# Side-chain replacements in an antibody Fv against a bS18 acetyltransferase

The target was the [ribosomal protein bS18]-alanine N-acetyltransferase of Erysipelotrichaceae. The site comprised mainly β-strands and neighbouring loops, mixing charged and hydrophobic side chains.

Target sequence: MIRQANEQDLKALARLEGRSFQNPWTIENIQQDLKVNPFSTILVDEEDGRIRAYLDLWITFEKAQIARIATDPEFRKQGLAKALIQKGIEMAQEQQAEEFSLDVRVSNQPAIALYESMGFIILHRSKNYYEGKEDGLLMAMGI

Starting Fv: VH: EVQLQQSGAELVKPGASVKLSCTASGFTSTNHTSHWVKQRPEQGLEWIGRINPNRGYIKYDPKFQGKATITADTSSNSAYLQLSSLTSEDTAVYYCSRSDPLIPLYYWGQGTLVTVSA VL: DIQMTQSPSSLSASLGGKVTITCKASQDVGYALAWYQHKPGKGPRLLIHYIDRLQPGIPSRFSGSGSGRDYSFSISNLEPEDIATYYCLQYLYGRTFGGGTKLEIK

Here is the predicted structure of the unmutated complex.
């Protein structure tokens, strides 16, 4: 079930970050977007008290963008990321954003393929975007 | 050929209202956002707001909230800008523009001069 | 409320030369940065969007770069038709144009 995150989710989100990334966001980074950043909405997929995936979505005046997305490795390939993104697009449309975007590592072919299947196209390649070592792709779609 | 044709120059009194039009031709898609942009004499460009009638989206820059009203008529492929309670600050050239998905303010009209004078 | 500080306000250069115009945003605008050419009596013309993506029909002597708050626009091999005023546009937080740069060719 997809719902908005709250403060009680912070430790679970930090744990999910640690399981998902080599360079996880800190609990303070997550808290900043949960409590302070007025453009941020954090969505979680929760089942049986367990957070299996989350999406940190920034919706500004004209654009929405994914600041962070993670699926627990145990629950990958079950469509959780796609469902979160679809919900994020709906929320962005309700706020009359016209564009939905994300950044992804050039090496992450499974994610790129998923995003393309959803209608995202590659618009830009940023040299050494990740850790100063790997290029990033800006992908976007009109909404 | 894609074209945006704007209505002619206006000379109006302070306190009055004016309604400008912008008619599009040559577009093959109806999912476009129409924009209005202001340029005062010897000044830069200021974005006023936009409308996408297909999605029901209307937004204004806060500086123009209450001053400008943007509408559209899909049957005539036209967008309109109404300016109310005119002052000398409203004397400017007003441009219409259209954006495509992912491409900002791509097509532009020729501009309409509005002169507010007693 | 985003400020776009464009520099310089005016520029004079020789045919065949190169010029660079900068825009500084009051906060990070990411990829949402475009450049326009504006000639008297006509509507503006979109040259570049998403920082460095040239529109169809725009010569490759026009280029853009930048990130975060600092963006640059360059014209190489200047031609007489490049006499115009150039504007940046941020379109992440609403839409804000820079103040413009008048380009003259001597």
């Amino acid at each position: 079930m997809i719902r908005q995150a709250n403060e009680q989710d912070l430790k679970a989100l930090a744990r999910l970050e640690g399981r998902s990334f080599q360079n996880p966001w800190t609990i303070e980074n997550i808290q900043q977007d949960l409590k302070v950043n007025p453009f941020s909405t954090i969505l979680v997929d929760e089942e049986d008290g367990r957070i299996r995936a989350y999406l940190d979505l920034w919706i500004t005046f004209e654009k929405a963008q994914i600041a962070r997305i993670a699926t627990d490795p145990e629950f990958r390939k079950q469509g959780l990321a796609k469902a979160l993104i679809q919900k994020g697009i709906e929320m962005a449309q309700e706020q009359q954003a016209e564009e939905f975007s994300l950044d992804v590592r050039v090496s992450n072919q499974p994610a790129i393929a998923l995003y393309e299947s959803m209608g995202f196209i590659i618009l830009h390649r940023s040299k050494n975007y990740y850790e100063g070592k790997e290029d990033g792709l800006l992908m976007a779609m009109g909404i | 050929e894609v074209q945006l044709q704007q209505s002619g120059a206006e000379l109006v009194k302070p306190g009055a209202s004016v309604k400008l039009s912008c008619t599009a031709s040559g577009f093959t898609s109806t999912n476009h956002t129409s924009h209005w942009v202001k340029q005062r004499p010897e000044q830069g460009l200021e974005w006023i707001g936009r409308i996408n009638p297909n999605r029901g989206y209307i937004k204004y820059d806060p500086k123009f909230q209450g001053k400008a009203t943007i509408t559209a008529d899909t049957s005539s492929n036209s967008a309109y800008l109404q300016l109310s309670s005119l002052t000398s600050e409203d004397t400017a050239v007003y441009y219409c523009s259209r954006s495509d998905p992912l491409i900002p303010l791509y097509y532009w009209g020729q501009g309409t001069l509005v002169t507010v004078s007693a | 409320d985003i400020q776009m500080t464009q520099s310089p306000s005016s520029l004079s250069a020789s045919l065949g030369g190169k010029v660079t115009i900068t825009c500084k945003a009051s906060q990070d605008v990411g990829y949402a940065l475009a450049w326009y050419q504006h000639k008297p009596g006509k509507g503006p013309r979109l040259l570049i969007h998403y920082i460095d993506r040239l529109q169809p029909g725009i010569p490759s002597r026009f280029s853009g770069s930048g990130s975060g708050r600092d963006y640059s626009f360059s014209i190489s091999n200047l031609e007489p038709e490049d006499i115009a005023t150039y504007y940046c546009l941020q379109y992440l937080y609403g839409r804000t144009f820079g103040g413009g740069t008048k380009l003259e060719i001597k």

Numbering ran sequentially along each chain, not by an antibody scheme. Nothing was measured in a lab: all structures and outcomes were computed. Each variant was built on, and compared with, the best design so far, called the template.

## Heavy-chain Arg55→Trp + light-chain Tyr31→Trp

Heavy-chain Arg55, in CDR-H2, lay against target Ile143 and hydrogen-bonded to its backbone. Light-chain Tyr31, in CDR-L1, contacted target His124 and Leu138 and hydrogen-bonded to Ser126. Predicted binding fell far behind the template's. The variant could not be placed reliably on the target. Either bulky indole may have fitted poorly, but their effects were inseparable.

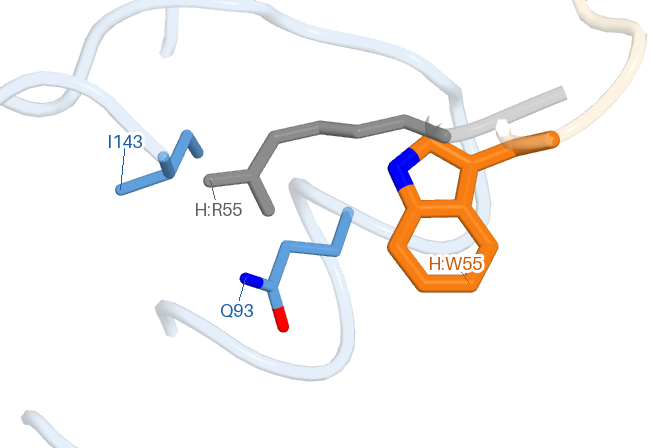
Heavy-chain Arg55→Trp, overlaid on the earlier pose near target Gln93 and Ile143, with the old side chain gray, the new one orange and target residues blue. Here and below, any dashes link polar atoms that lie close in one sampled model; the description keeps to bonds found in a majority of the models.

## Light-chain Tyr31→Phe

This replacement removed only the hydroxyl that had bonded to target Ser126. It was predicted to reduce affinity. Phe31 kept no stable target contact, and the backbone hydrogen bond from heavy-chain Ile58 to target Gln96 also disappeared. The hydroxyl may have helped anchor the ring.

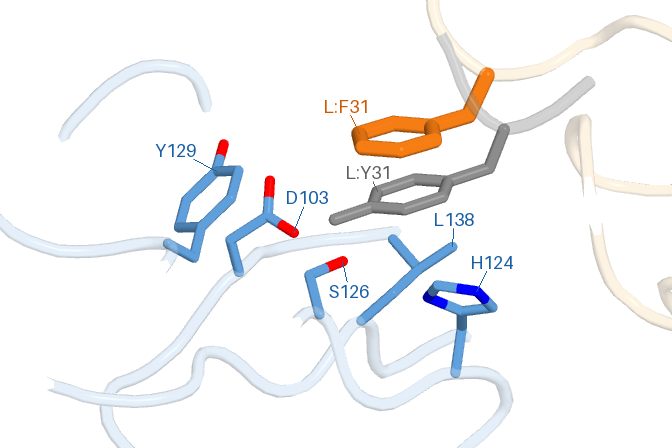
Light-chain Tyr31→Phe with target His124, Ser126 and Leu138.

## Light-chain Ala32→Tyr

Ala32, in CDR-L1, touched only target Lys63. With tyrosine there, binding was expected to increase greatly, and the variant became the template. Tyr32 rested against target Lys63 and Glu99 and hydrogen-bonded to the latter. Light-chain Ile51, Arg53 and Tyr91 gained contacts, while a few heavy-chain ones lapsed. The ring probably filled space that a methyl group had left empty.

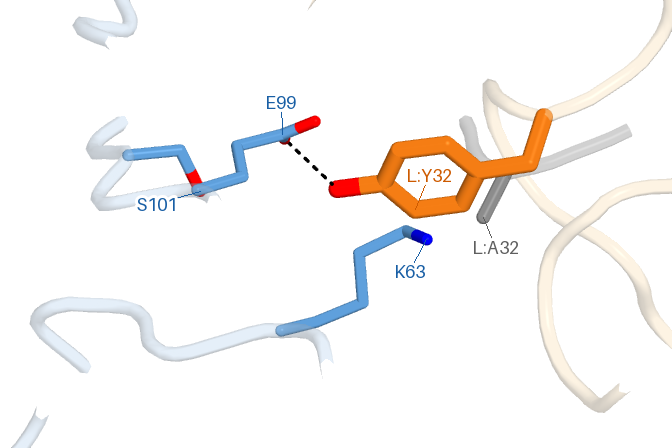
Light-chain Ala32→Tyr with target Lys63, Glu99 and Ser101.

## Heavy-chain Asn52→His + light-chain Tyr32→Glu

Heavy-chain Asn52, in CDR-H2, hydrogen-bonded to target Glu98, and light-chain Tyr32 spanned target Lys63 and Glu99. The model indicated that the target would be held far more weakly. His52 found no lasting partner. Glu32 formed a salt bridge with target Lys63 but brought negative charge close to Glu99. Repulsion, the missing ring and the lost hydrogen bonds could each have contributed.

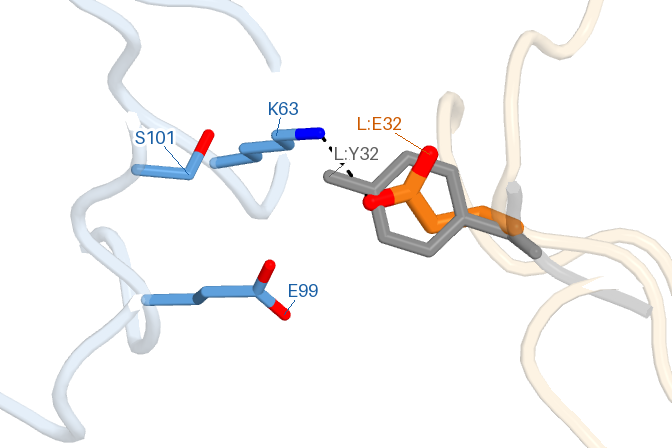
Light-chain Tyr32→Glu with target Lys63, Glu99 and Ser101.

## Light-chain Tyr50→Ser

Tyr50, in CDR-L2, hydrogen-bonded to target Glu99 and covered Leu123 and Leu138. Carrying serine, the binder was severely impaired in predicted binding. Ser50 only grazed target His124. Although it retained a hydroxyl, it was presumably too short to reach the glutamate or shield the leucines.

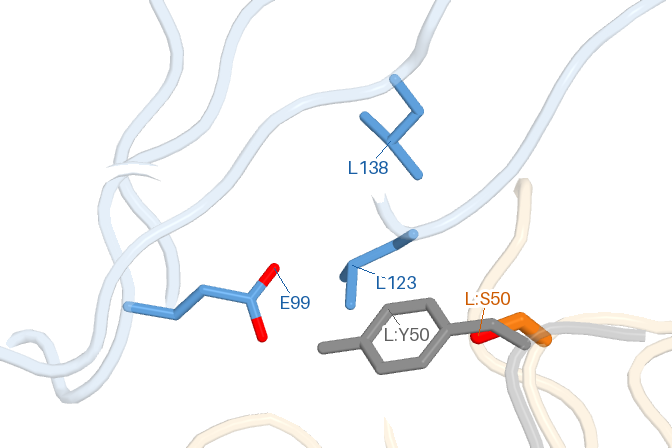
Light-chain Tyr50→Ser with target Glu99, Leu123 and Leu138.

## Light-chain Tyr32→Phe

Tyr32 leaned on target Lys63 and Glu99, its hydroxyl bonded to the glutamate. Phenylalanine was predicted to leave complex formation essentially unaffected, and tyrosine stayed. Phe32 packed against both residues without the hydrogen bond, suggesting that the ring supplied most of the benefit over alanine.

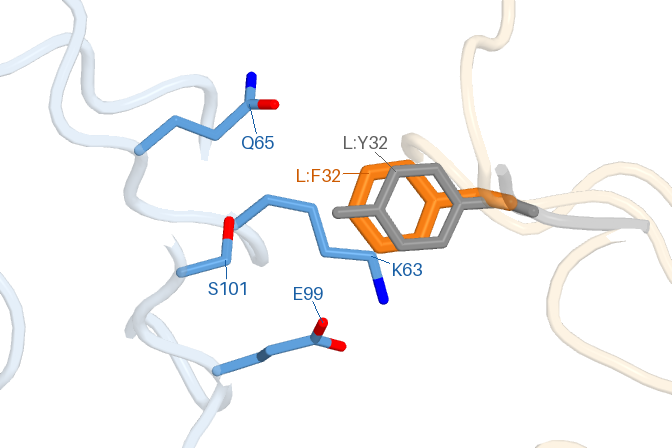
Light-chain Tyr32→Phe with target Lys63, Glu99 and Ser101.

## Light-chain Tyr93→Gly

In this template, Tyr93 of CDR-L3 only brushed target Thr60. Predicted binding surpassed the template's, and glycine was carried forward. Gly93 made marginal contact with target Phe61 and Glu62. Light-chain Ile2 now met Phe61 as well, and heavy-chain Lys59 took over the salt bridge to Glu62 from heavy-chain Arg50. Removing an underused ring may have let the surrounding residues settle more favorably.

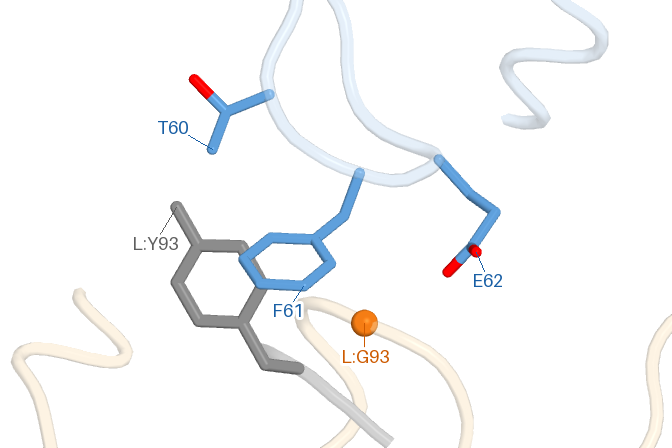
Light-chain Tyr93→Gly with target Thr60, Phe61 and Glu62.

## Heavy-chain Ser29→Tyr

Ser29, in CDR-H1, had no persistent target contact. Its replacement was computed to be about neutral for affinity and was not retained. Tyr29 engaged nothing either, apparently lying too far from the target for size to matter.

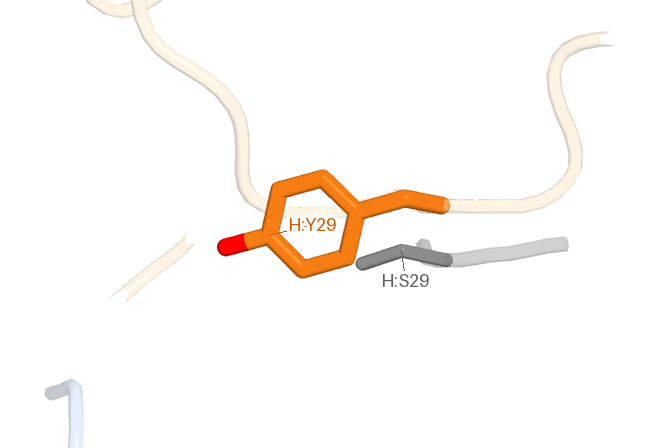
Heavy-chain Ser29→Tyr, with no target residue near enough to draw.

## Heavy-chain Thr33→Tyr + light-chain Leu92→Phe

Heavy-chain Thr33, in CDR-H1, no longer engaged the target consistently. Light-chain Leu92, in CDR-L3, contacted target Phe61 and Lys63, with a backbone hydrogen bond to the latter. With both replacements, binding was expected to increase, and the pair entered the template. Tyr33 packed against target Glu98, while Phe92 kept the leucine's contacts and added Thr60. Heavy-chain Pro101 also reached target Gly142. Broader surface coverage was a plausible cause, though neither replacement could be credited alone.

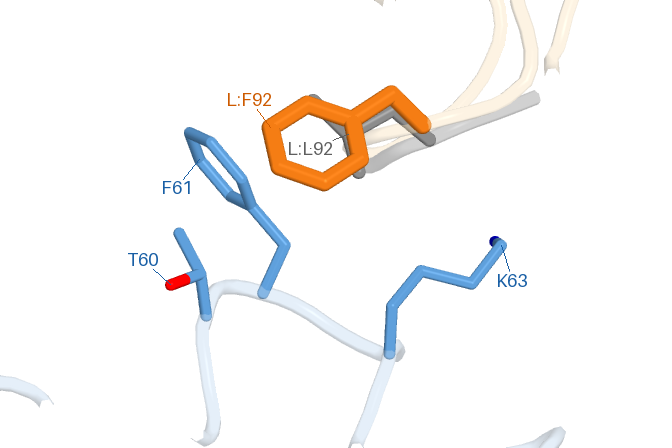
Light-chain Leu92→Phe with target Thr60, Phe61 and Lys63.

## Heavy-chain Leu102→Val + light-chain Tyr32→Gln

Heavy-chain Leu102, in CDR-H3, nestled among target Glu99, Ile121, Leu123, Ala140, Met141 and Gly142. Light-chain Tyr32 still bridged target Lys63 and Glu99. The prediction was that the target would be held much less tightly. No dependable binding geometry emerged. Valine's shorter reach into a largely hydrophobic patch, the loss of the ring, or both might have been responsible.

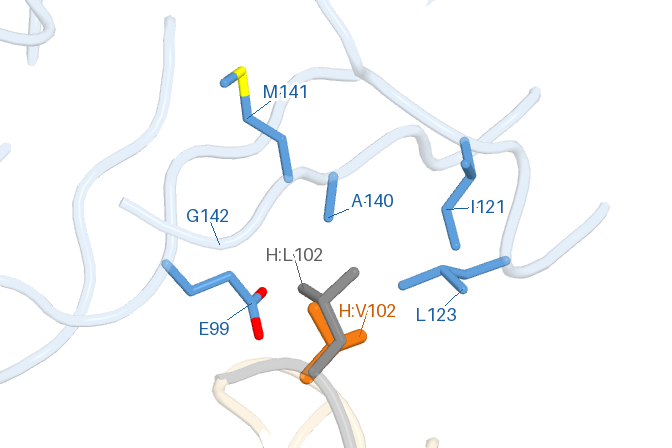
Heavy-chain Leu102→Val on the target patch around Ile121, Leu123, Ala140 and Met141.

## Heavy-chain Tyr57→Asn + light-chain Arg95→Tyr

Heavy-chain Tyr57, in CDR-H2, lay against target Gln96. Light-chain Arg95, in CDR-L3, formed a salt bridge with target Glu98, although it sat near the positively charged Lys63. The doubly altered binder was greatly impaired in modelled binding. Asn57 scarcely reached Gln96, and Tyr95 held no regular contact. Any relief of charge repulsion seemed outweighed by the combined loss of packing and salt bridge.

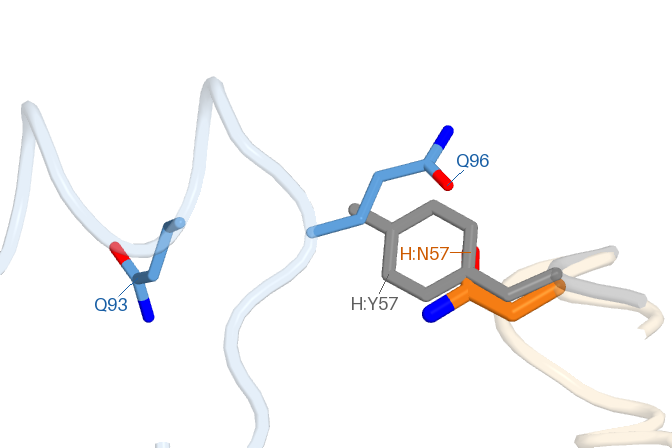
Heavy-chain Tyr57→Asn with target Gln93 and Gln96.

## Light-chain Tyr50→Met

Tyr50 still contacted target Glu99, Leu123 and Leu138, and its backbone hydrogen-bonded to His124. Methionine was predicted to disfavor complex formation. Met50 retained only Leu123, and heavy-chain Leu102 lost touch with target Leu123 and Ala140. Together with the larger drop for serine, this suggested that hydrophobic bulk did part of the job, while tyrosine offered both breadth and polar reach.

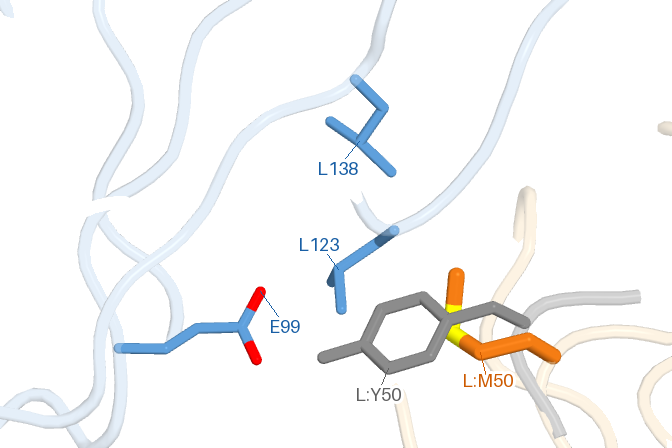
Light-chain Tyr50→Met with target Glu99, Leu123 and Leu138.

## Heavy-chain Tyr33→Phe + heavy-chain Tyr57→Arg

Tyr33 rested on target Glu98, and Tyr57 on target Gln96. Computed binding trailed the template's by a wide margin. The binder shifted on the target: Phe33 touched Glu98, Glu99 and Gly142, while Arg57 contacted Glu98 and hydrogen-bonded to Gln96. Heavy-chain Leu102 left target Ile121, among other losses. The shift may have been costly, but the new contacts did not themselves explain the drop.

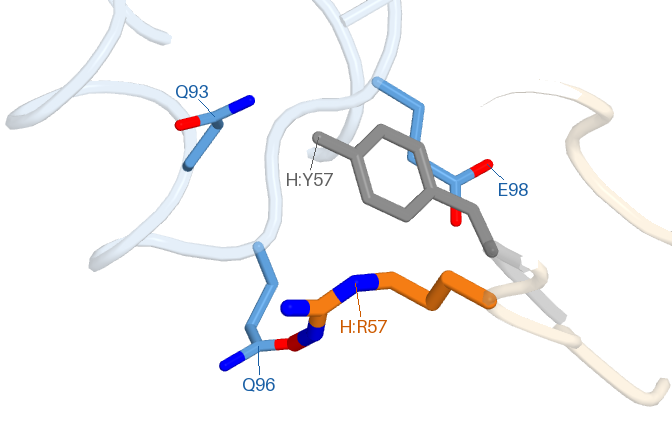
Heavy-chain Tyr57→Arg, with the earlier binder overlaid on the new pose, near target Gln93, Gln96 and Glu98.

## Light-chain Tyr31→Phe in the updated template

Tyr31 now hydrogen-bonded to target Asp103 and packed against Asp103, His124 and Leu138. The replacement was again predicted to reduce affinity. This time Phe31 stayed on His124 and Leu138, but lost Asp103, and light-chain Tyr50 and Ile51 also shed contacts. The hydroxyl thus appeared useful in both templates, despite having different partners.

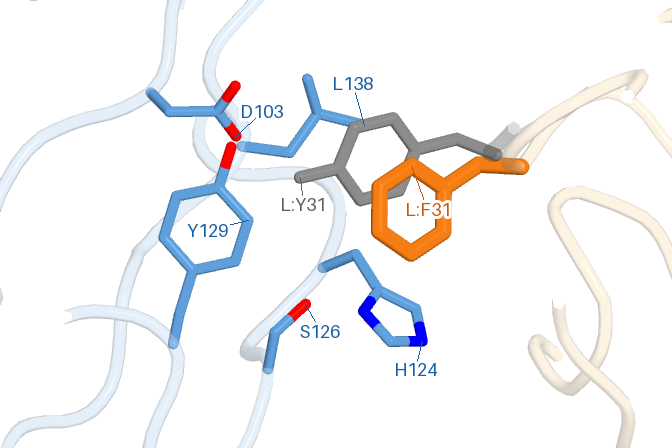
Light-chain Tyr31→Phe with target Asp103, His124 and Leu138.

## The resulting design

The best design combined heavy-chain Thr33→Tyr + light-chain Ala32→Tyr + light-chain Leu92→Phe + light-chain Tyr93→Gly. Its interface was modelled with confidence, and its predicted binding far exceeded that of the starting Fv.

Final Fv: VH: EVQLQQSGAELVKPGASVKLSCTASGFTSTNHYSHWVKQRPEQGLEWIGRINPNRGYIKYDPKFQGKATITADTSSNSAYLQLSSLTSEDTAVYYCSRSDPLIPLYYWGQGTLVTVSA VL: DIQMTQSPSSLSASLGGKVTITCKASQDVGYYLAWYQHKPGKGPRLLIHYIDRLQPGIPSRFSGSGSGRDYSFSISNLEPEDIATYYCLQYFGGRTFGGGTKLEIK

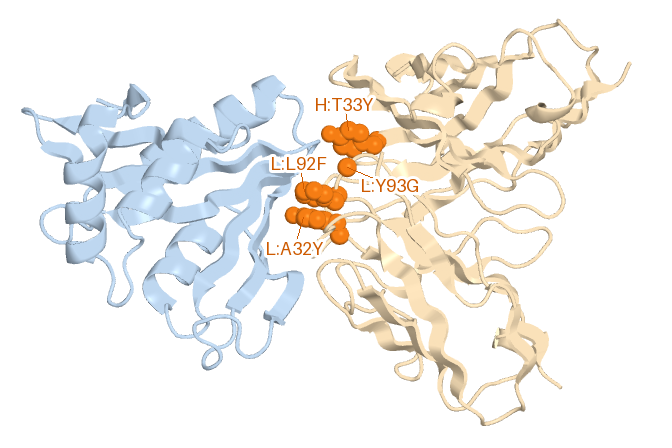
The whole final complex, with the target pale blue, the binder pale orange and side chains differing from the start as orange spheres.

## What the predictions favored against this target

The clearest preferences lay in the light chain: an aromatic ring at 32 against target Lys63 and Glu99, tyrosine at 50 to cover target Leu123 and Leu138 while bonding to Glu99, and tyrosine at 31 with its hydroxyl available to target Asp103 or Ser126. At light-chain 93, glycine was preferred to tyrosine.

Other preferences rested on paired replacements and were less certain. Heavy-chain Tyr33 and light-chain Phe92 helped together. Heavy-chain Leu102 on the hydrophobic patch, heavy-chain Tyr57 on target Gln96 and light-chain Arg95 opposite target Glu98 all seemed worth keeping.

The predictions argued against removing the light-chain 31 hydroxyl or the light-chain 50 ring and, more tentatively, against glutamate or glutamine at light-chain 32. Adding bulk away from the interface, as at heavy-chain 29, offered no predicted gain.